The target was 2-amino-4-hydroxy-6-hydroxymethyldihydropteridine diphosphokinase from Actinomycetes.

Target sequence: MHAVLALGANVGHRAATLRAAVDALTATDGITVDAVSTFVESAPVGAVPDQPDFLNAVALVTTTLGPHELLAAAHAVEAALGLDRSTKVPDGPRPIDVDVVAYGDVELDEDGLVLPHPRAHERAFVLGPWLELDPHARLPQGPVADLLARVAP

Starting minibinder sequence: RSIELDEEHPGWLLKVFEENKDELNRLFAAGQLEKLFAVLRRNVKDKVQFYIMKSLILDLYEASQ

Folding the sequences together gives this model.
Amino acid sequence: MHAVLALGANVGHRAATLRAAVDALTATDGITVDAVSTFVESAPVGAVPDQPDFLNAVALVTTTLGPHELLAAAHAVEAALGLDRSTKVPDGPRPIDVDVVAYGDVELDEDGLVLPHPRAHERAFVLGPWLELDPHARLPQGPVADLLARVAP
Amino acid sequence: RSIELDEEHPGWLLKVFEENKDELNRLFAAGQLEKLFAVLRRNVKDKVQFYIMKSLILDLYEASQ
């Protein structure tokens, strides 16, 4: 199954953290990392003041894991890199985020997992790096190229 | 040339480093990265953690050149 992961970090050693996250995903049984985008900077979203800019990337993966297992693997990578989800503040600073953006063409809305990610279609820091890797990328809302043009004109 | 870690690195990683500090610093200073990673492999049983620590040490080594 092909899946799309979004990675982000805005505290500490951001680029090193993203590289370590990719290496951790590669080391995870049932995950093959097929491609990783360039790292791009983006402004933090939301009301938390004085946050550093994020460094973001997208990874295309092939996986034998189911959707919930892939999310659990993403969370295990976050935890190993120092994210304490019990203290996670919405839109606040993060040592690392690893999100599942898409899992094949699966649409899923279950407690703890919404696929595709419900906000991906509005996020240039997801859409841009994804388009870099796959010019034919699409979401239910339309082609990623069209979505990116809408949010980053 | 030593391995420079700080409080923003994960706690488990800092602990592994402190427990093996002299040997890891010696191998790092000597540029003997394959031997260094063999030491890590013996001391970090979790595969994901091992590759995280390896990745971070590689970055520190590249930055030190």

All structures and effects reported here were predicted by computation, and none was measured.

The first mutant, W12->I, altered a tryptophan in the binder's first helix that hydrogen-bonded to the backbone of target A80. Relative to the starting design, the edit made the predicted interaction far weaker. The mutant could not be placed reliably on the target. Isoleucine lacks both the indole NH and the broad ring, and either loss may have mattered.

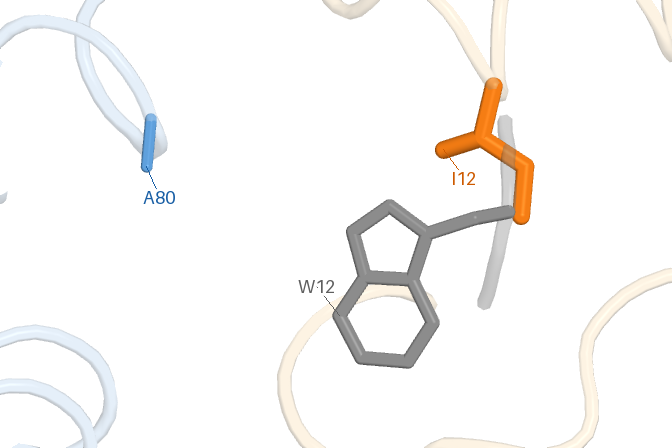
W12->I near target A80, with the old side chain in gray, the new one in orange and the target residue in blue. Throughout, dashed lines are the polar contacts of just the one model drawn; some don't hold up in repeat predictions, and the text doesn't count them.

D59->A shortened an aspartate in the binder's third helix that lay against target A16 and formed a salt bridge with target R19. Modelling indicated that the edit weakened the interface, and the starting design remained the running best. Alanine kept only the contact with A16. Elsewhere, binder P10 reached target G82, while binder D6 lost its hydrogen bond to target H13. Leaving the arginine without a polar partner was a plausible cost.

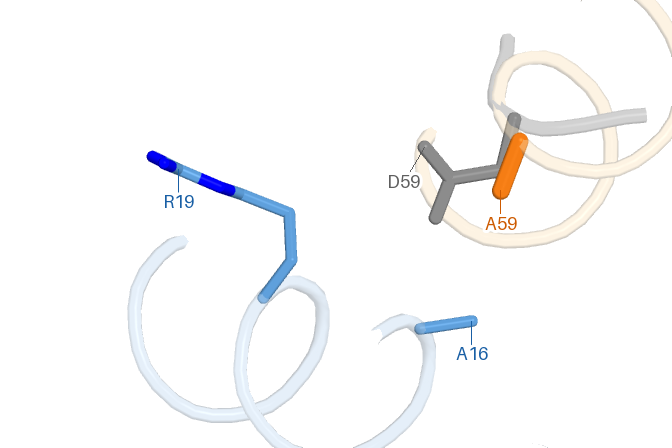
D59->A with target A16 and R19.

H9->Y changed a binder loop histidine that rested against target H13. The edit was predicted to help binding greatly, and this mutant became the running best. Tyrosine retained the contact with H13, while binder E8 met target G12 and binder I52 met target A20. Binder V48 left target A24, and binder S55 lost its hydrogen bond to the A20 backbone. The larger aromatic ring probably covered the target histidine better and may have settled the surrounding loop.

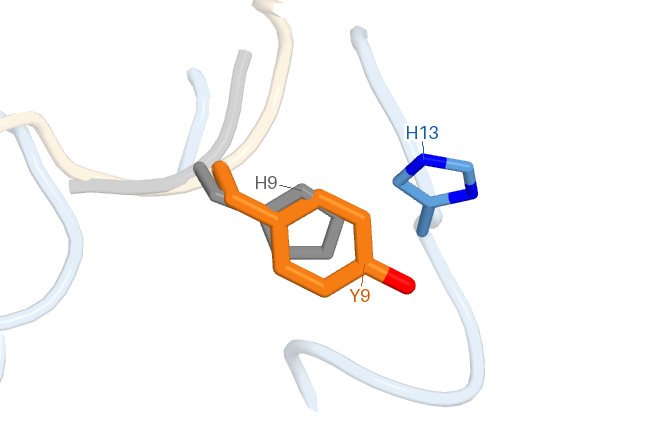
H9->Y beside target H13.

Q32->E placed a negative charge at a binder loop position that had no consistent contact with the target. When the mutant was set against the running best, its predicted binding was about the same, and the edit was not kept. Glutamate found no lasting partner either, presumably because it lay too far from the interface.

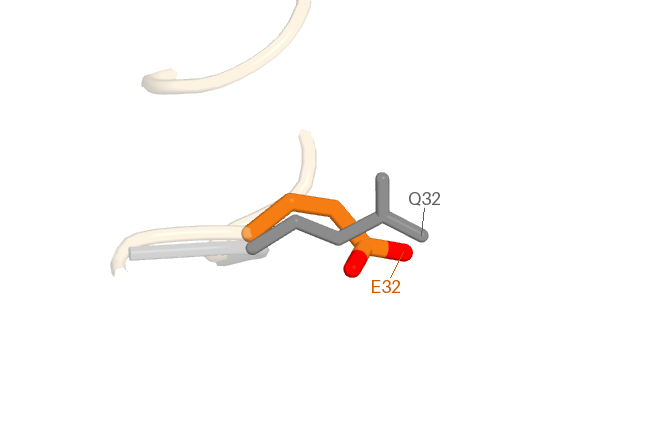
Q32->E, with no target residue near enough to be drawn.

L56->F enlarged a leucine in the binder's third helix that touched target A16 and A20. With this edit, the binder was expected to bind more strongly, and F56 joined Y9 in the running best. Phenylalanine kept both contacts and extended to target T17 and L81, while binder D6 settled against target H13. Alanines leave room on a helix surface, and the ring probably filled that shallow nonpolar space more fully than leucine had.

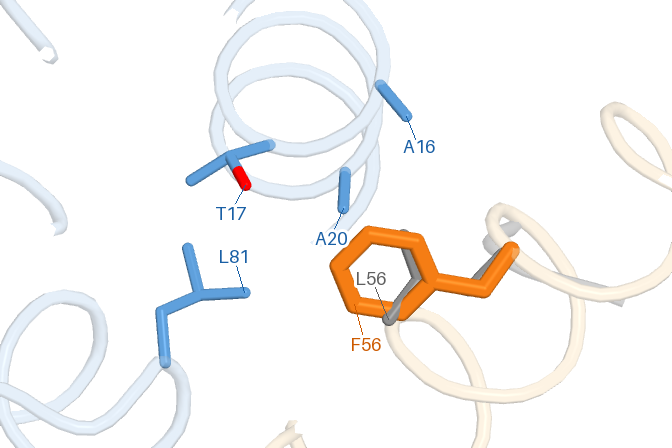
L56->F among target A16, T17, A20 and L81.

S55->N replaced the adjacent binder serine, which sat against target A20 and D23 and hydrogen-bonded to the latter. Relative to the running best, the edit made the modelled interaction far weaker, and serine was retained. Asparagine preserved those interactions, touched target R19 and hydrogen-bonded to the A20 backbone, although binder D6 no longer leaned on target H13. These contacts did not explain so large a loss. One possibility was that the longer side chain fitted poorly where the helices approached closely.

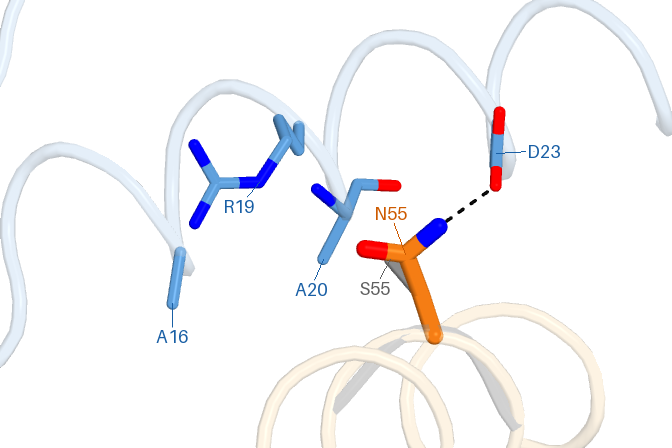
S55->N with target A16, R19, A20 and D23.

F56->E substituted glutamate for the binder ring that covered target A16, T17, A20 and L81. According to the model, the edit greatly weakened the interface, so F56 stayed. No dependable bound arrangement emerged. A patch that accepted leucine and favored phenylalanine would probably offer a carboxylate little in return for the water it had to shed.

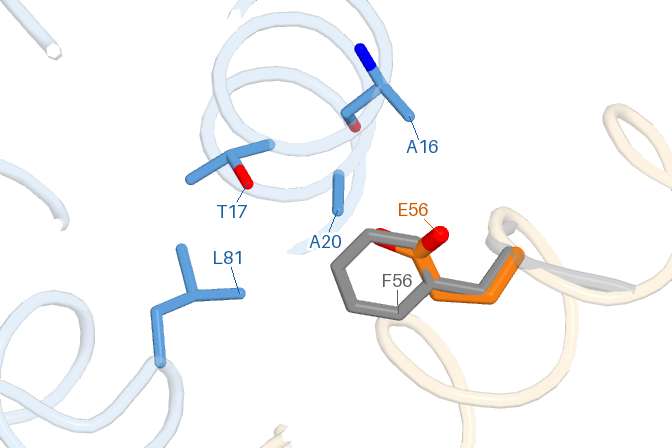
F56->E, laid onto the earlier design's pose, with target A16, T17, A20 and L81.

D6->G removed a binder loop side chain that both touched and hydrogen-bonded to target H13. The edit hurt predicted binding and was dropped. Glycine made no persistent contact, and binder E8 shifted from target G12 to H13, forming a hydrogen bond there. Binder V48 regained target A24, while binder K47 lost a hydrogen bond to the backbone of target A27. E8 apparently could not fully replace the aspartate, and glycine may also have loosened the loop.

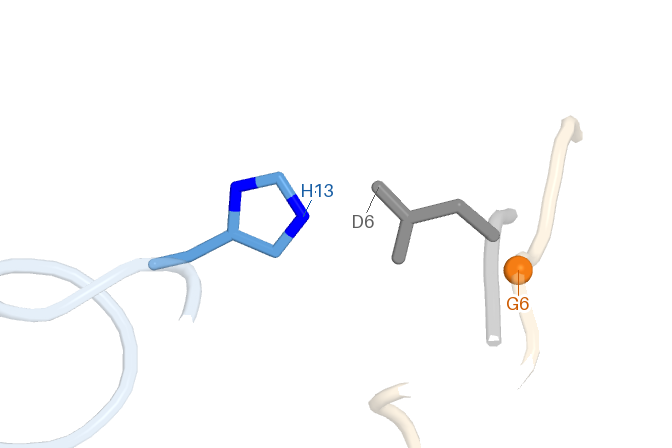
D6->G beside target H13.

Y9->Q exchanged the binder tyrosine lying against target H13 for a flexible amide. Compared with the running best, the mutant was far inferior in computed binding, and Y9 was kept. Glutamine did not hold a contact with the target. Binder D6 and E8 lost their packing against target H13 and G12, respectively, and binder K47 lost its bond to the target A27 backbone, although binder V48 touched target A24. Together with the histidine result, this suggested that an aromatic ring here helped seat the whole loop.

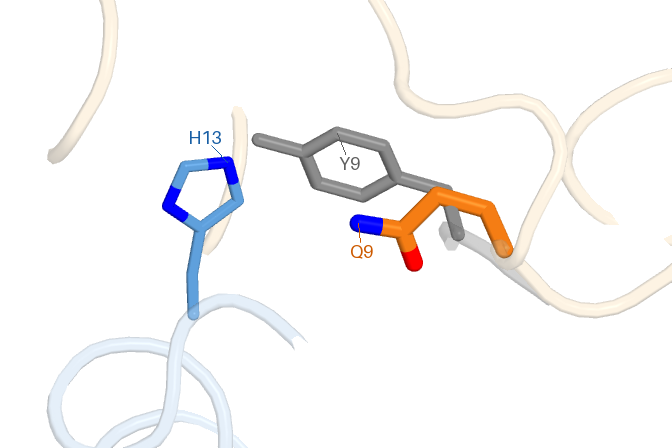
Y9->Q beside target H13.

D59->S put a small hydroxyl side chain in place of the binder aspartate, which in the running best lay against target R19 and formed a salt bridge with it. So edited, the binder was expected to bind about as strongly, and the running best was unchanged. Serine hydrogen-bonded to R19. Given the loss seen with alanine, a neutral polar partner seemed able to stand in for the charged one.

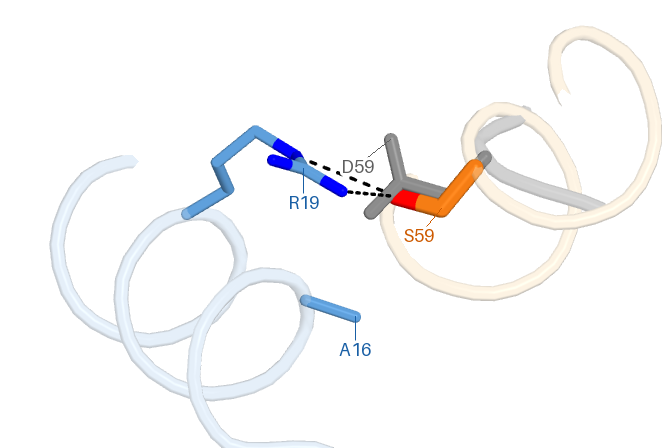
D59->S with target A16 and R19.

Y51->H introduced a smaller ring where a tyrosine in the binder's third helix touched target A27. Relative to the running best, the edit made the predicted interaction neither clearly stronger nor weaker, and it was not adopted. Histidine touched the same alanine, suggesting that the tyrosine's particular ring and hydroxyl contributed little.

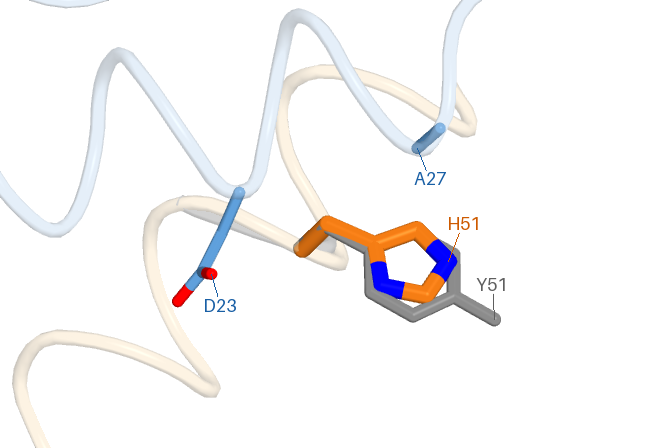
Y51->H with target D23 and A27.

Y51->A cut the same binder tyrosine, still resting on target A27, back to a methyl group. Modelling indicated that the edit strengthened the interface, and A51 was carried forward with Y9 and F56. Alanine touched target D23, and binder V48 regained target A24. Binder K47 lost both its packing and its backbone hydrogen bond with A27. Removing the ring, which histidine had only made smaller, may have let the third helix lie more comfortably along the target.

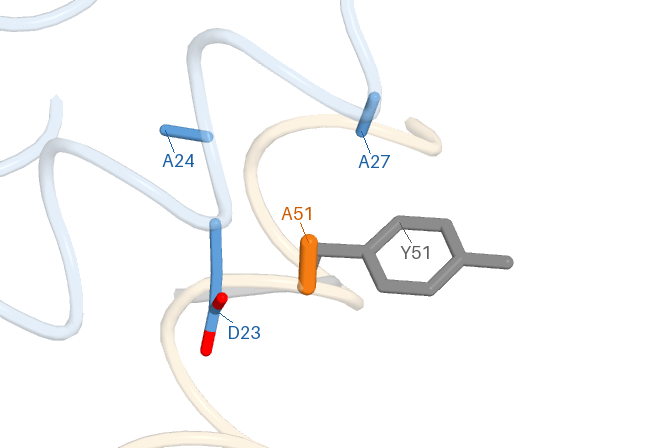
Y51->A with target D23, A24 and A27.

D6->A removed the carboxylate from the binder loop residue that leaned on target H13 and hydrogen-bonded to it. The edit was predicted to hurt binding, and D6 remained. Alanine had no stable partner, binder F56 lost contact with target T17, and binder D59 lost its packing against target R19. Because alanine and glycine both fell short, the missing interaction with H13 was a likelier explanation than loop flexibility alone.

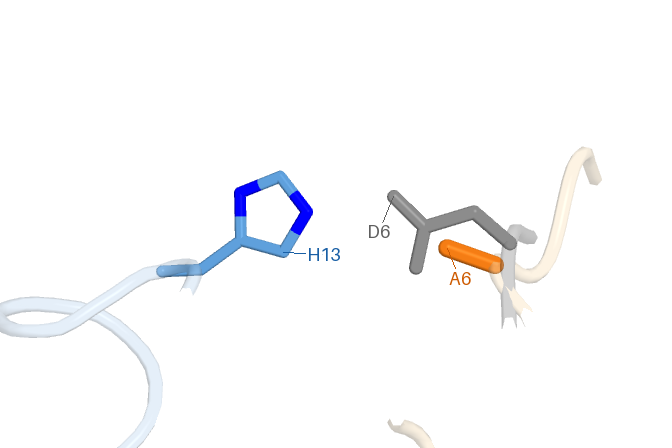
D6->A beside target H13.

D59->S was then tested in the running best containing A51, where the binder aspartate still lay against target R19 in a salt bridge. The mutant's predicted binding was essentially indistinguishable from that of the running best, and aspartate was retained. This time serine only grazed target A16 and R19. The salt bridge again appeared dispensable, and the tolerance of serine could not be attributed to a persistent hydrogen bond.

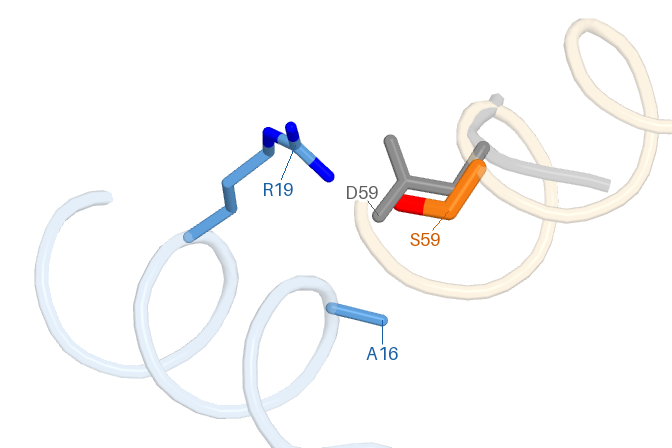
D59->S shown near target A16 and R19.

D59->L replaced that same binder partner of target R19 with a branched nonpolar side chain. With this edit, the binder was expected to bind less strongly, and the mutant was set aside. Leucine lay against target A16 and R19 without a salt bridge. Binder A51 lost contact with target D23, and binder S55 lost a hydrogen bond to the backbone of target A20. Across the residues tried here, polarity seemed to matter more than size or charge, perhaps because a polar group could either engage the arginine or leave it well hydrated.

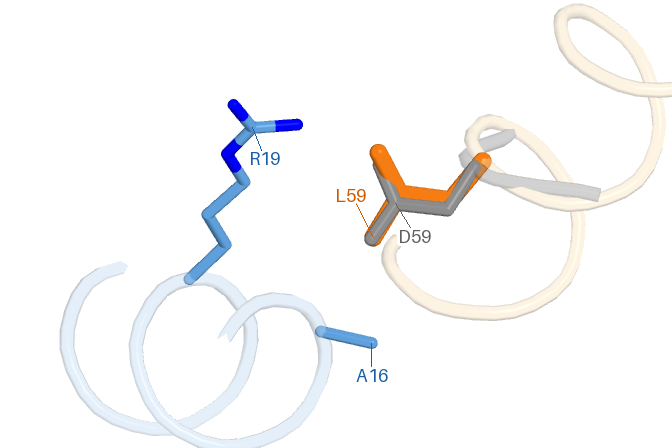
D59->L with target A16 and R19.

K54->R exchanged one positive side chain for another at a position in the binder's third helix with no regular target contact. Relative to the running best, the edit left the predicted interaction about as strong, and it was not kept. Arginine likewise did not engage the target, which probably accounted for the lack of effect.

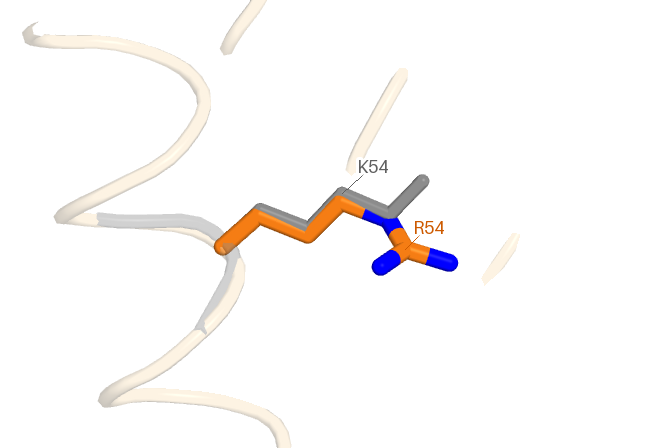
K54->R, with no target residue near enough to be drawn.

The best design overall combined H9->Y, L56->F and Y51->A. Its interface was modelled with confidence, and its predicted binding was far better than that of the starting design.

Final sequence: RSIELDEEYPGWLLKVFEENKDELNRLFAAGQLEKLFAVLRRNVKDKVQFAIMKSFILDLYEASQ

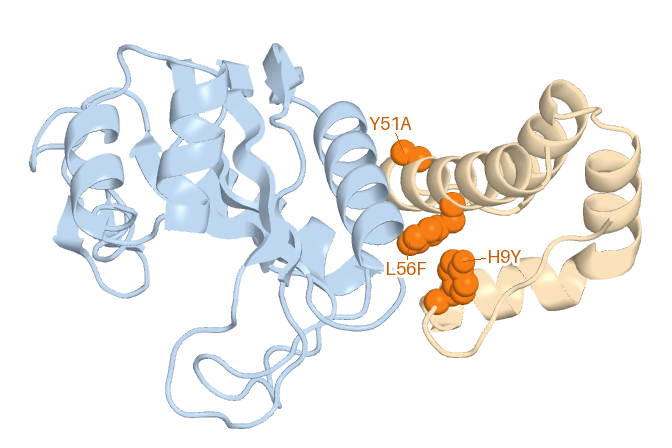
The whole final complex, with the target in pale blue, the binder in pale orange and the side chains that differ from the start as orange spheres.

The predictions favored a binder that laid its third helix along the target's alanine-rich helical surface. Binder position 56 was best served by a large hydrophobic ring spanning target A16, T17, A20 and L81. Small side chains were preferred nearby, with serine at binder position 55 hydrogen-bonding to target D23 and the A20 backbone, and alanine at position 51 touching D23. Binder position 59 favored a polar residue, aspartate or serine, beside target R19. Binder P10, V48 and I52 supplied further packing across target A24, A80 and L81, and binder K47 formed a salt bridge with target D29, but these positions were not varied.

Outside that helix, the predictions favored tyrosine at binder position 9 and a hydrogen-bonding aspartate at position 6, both against target H13, together with tryptophan at position 12 bonded to the backbone of target A80. They were indifferent to the conservative edits at binder positions 32 and 54. They argued against trimming D6 or making position 59 nonpolar, and most strongly against isoleucine at 12, glutamine at 9, asparagine at 55 and a negative charge at 56.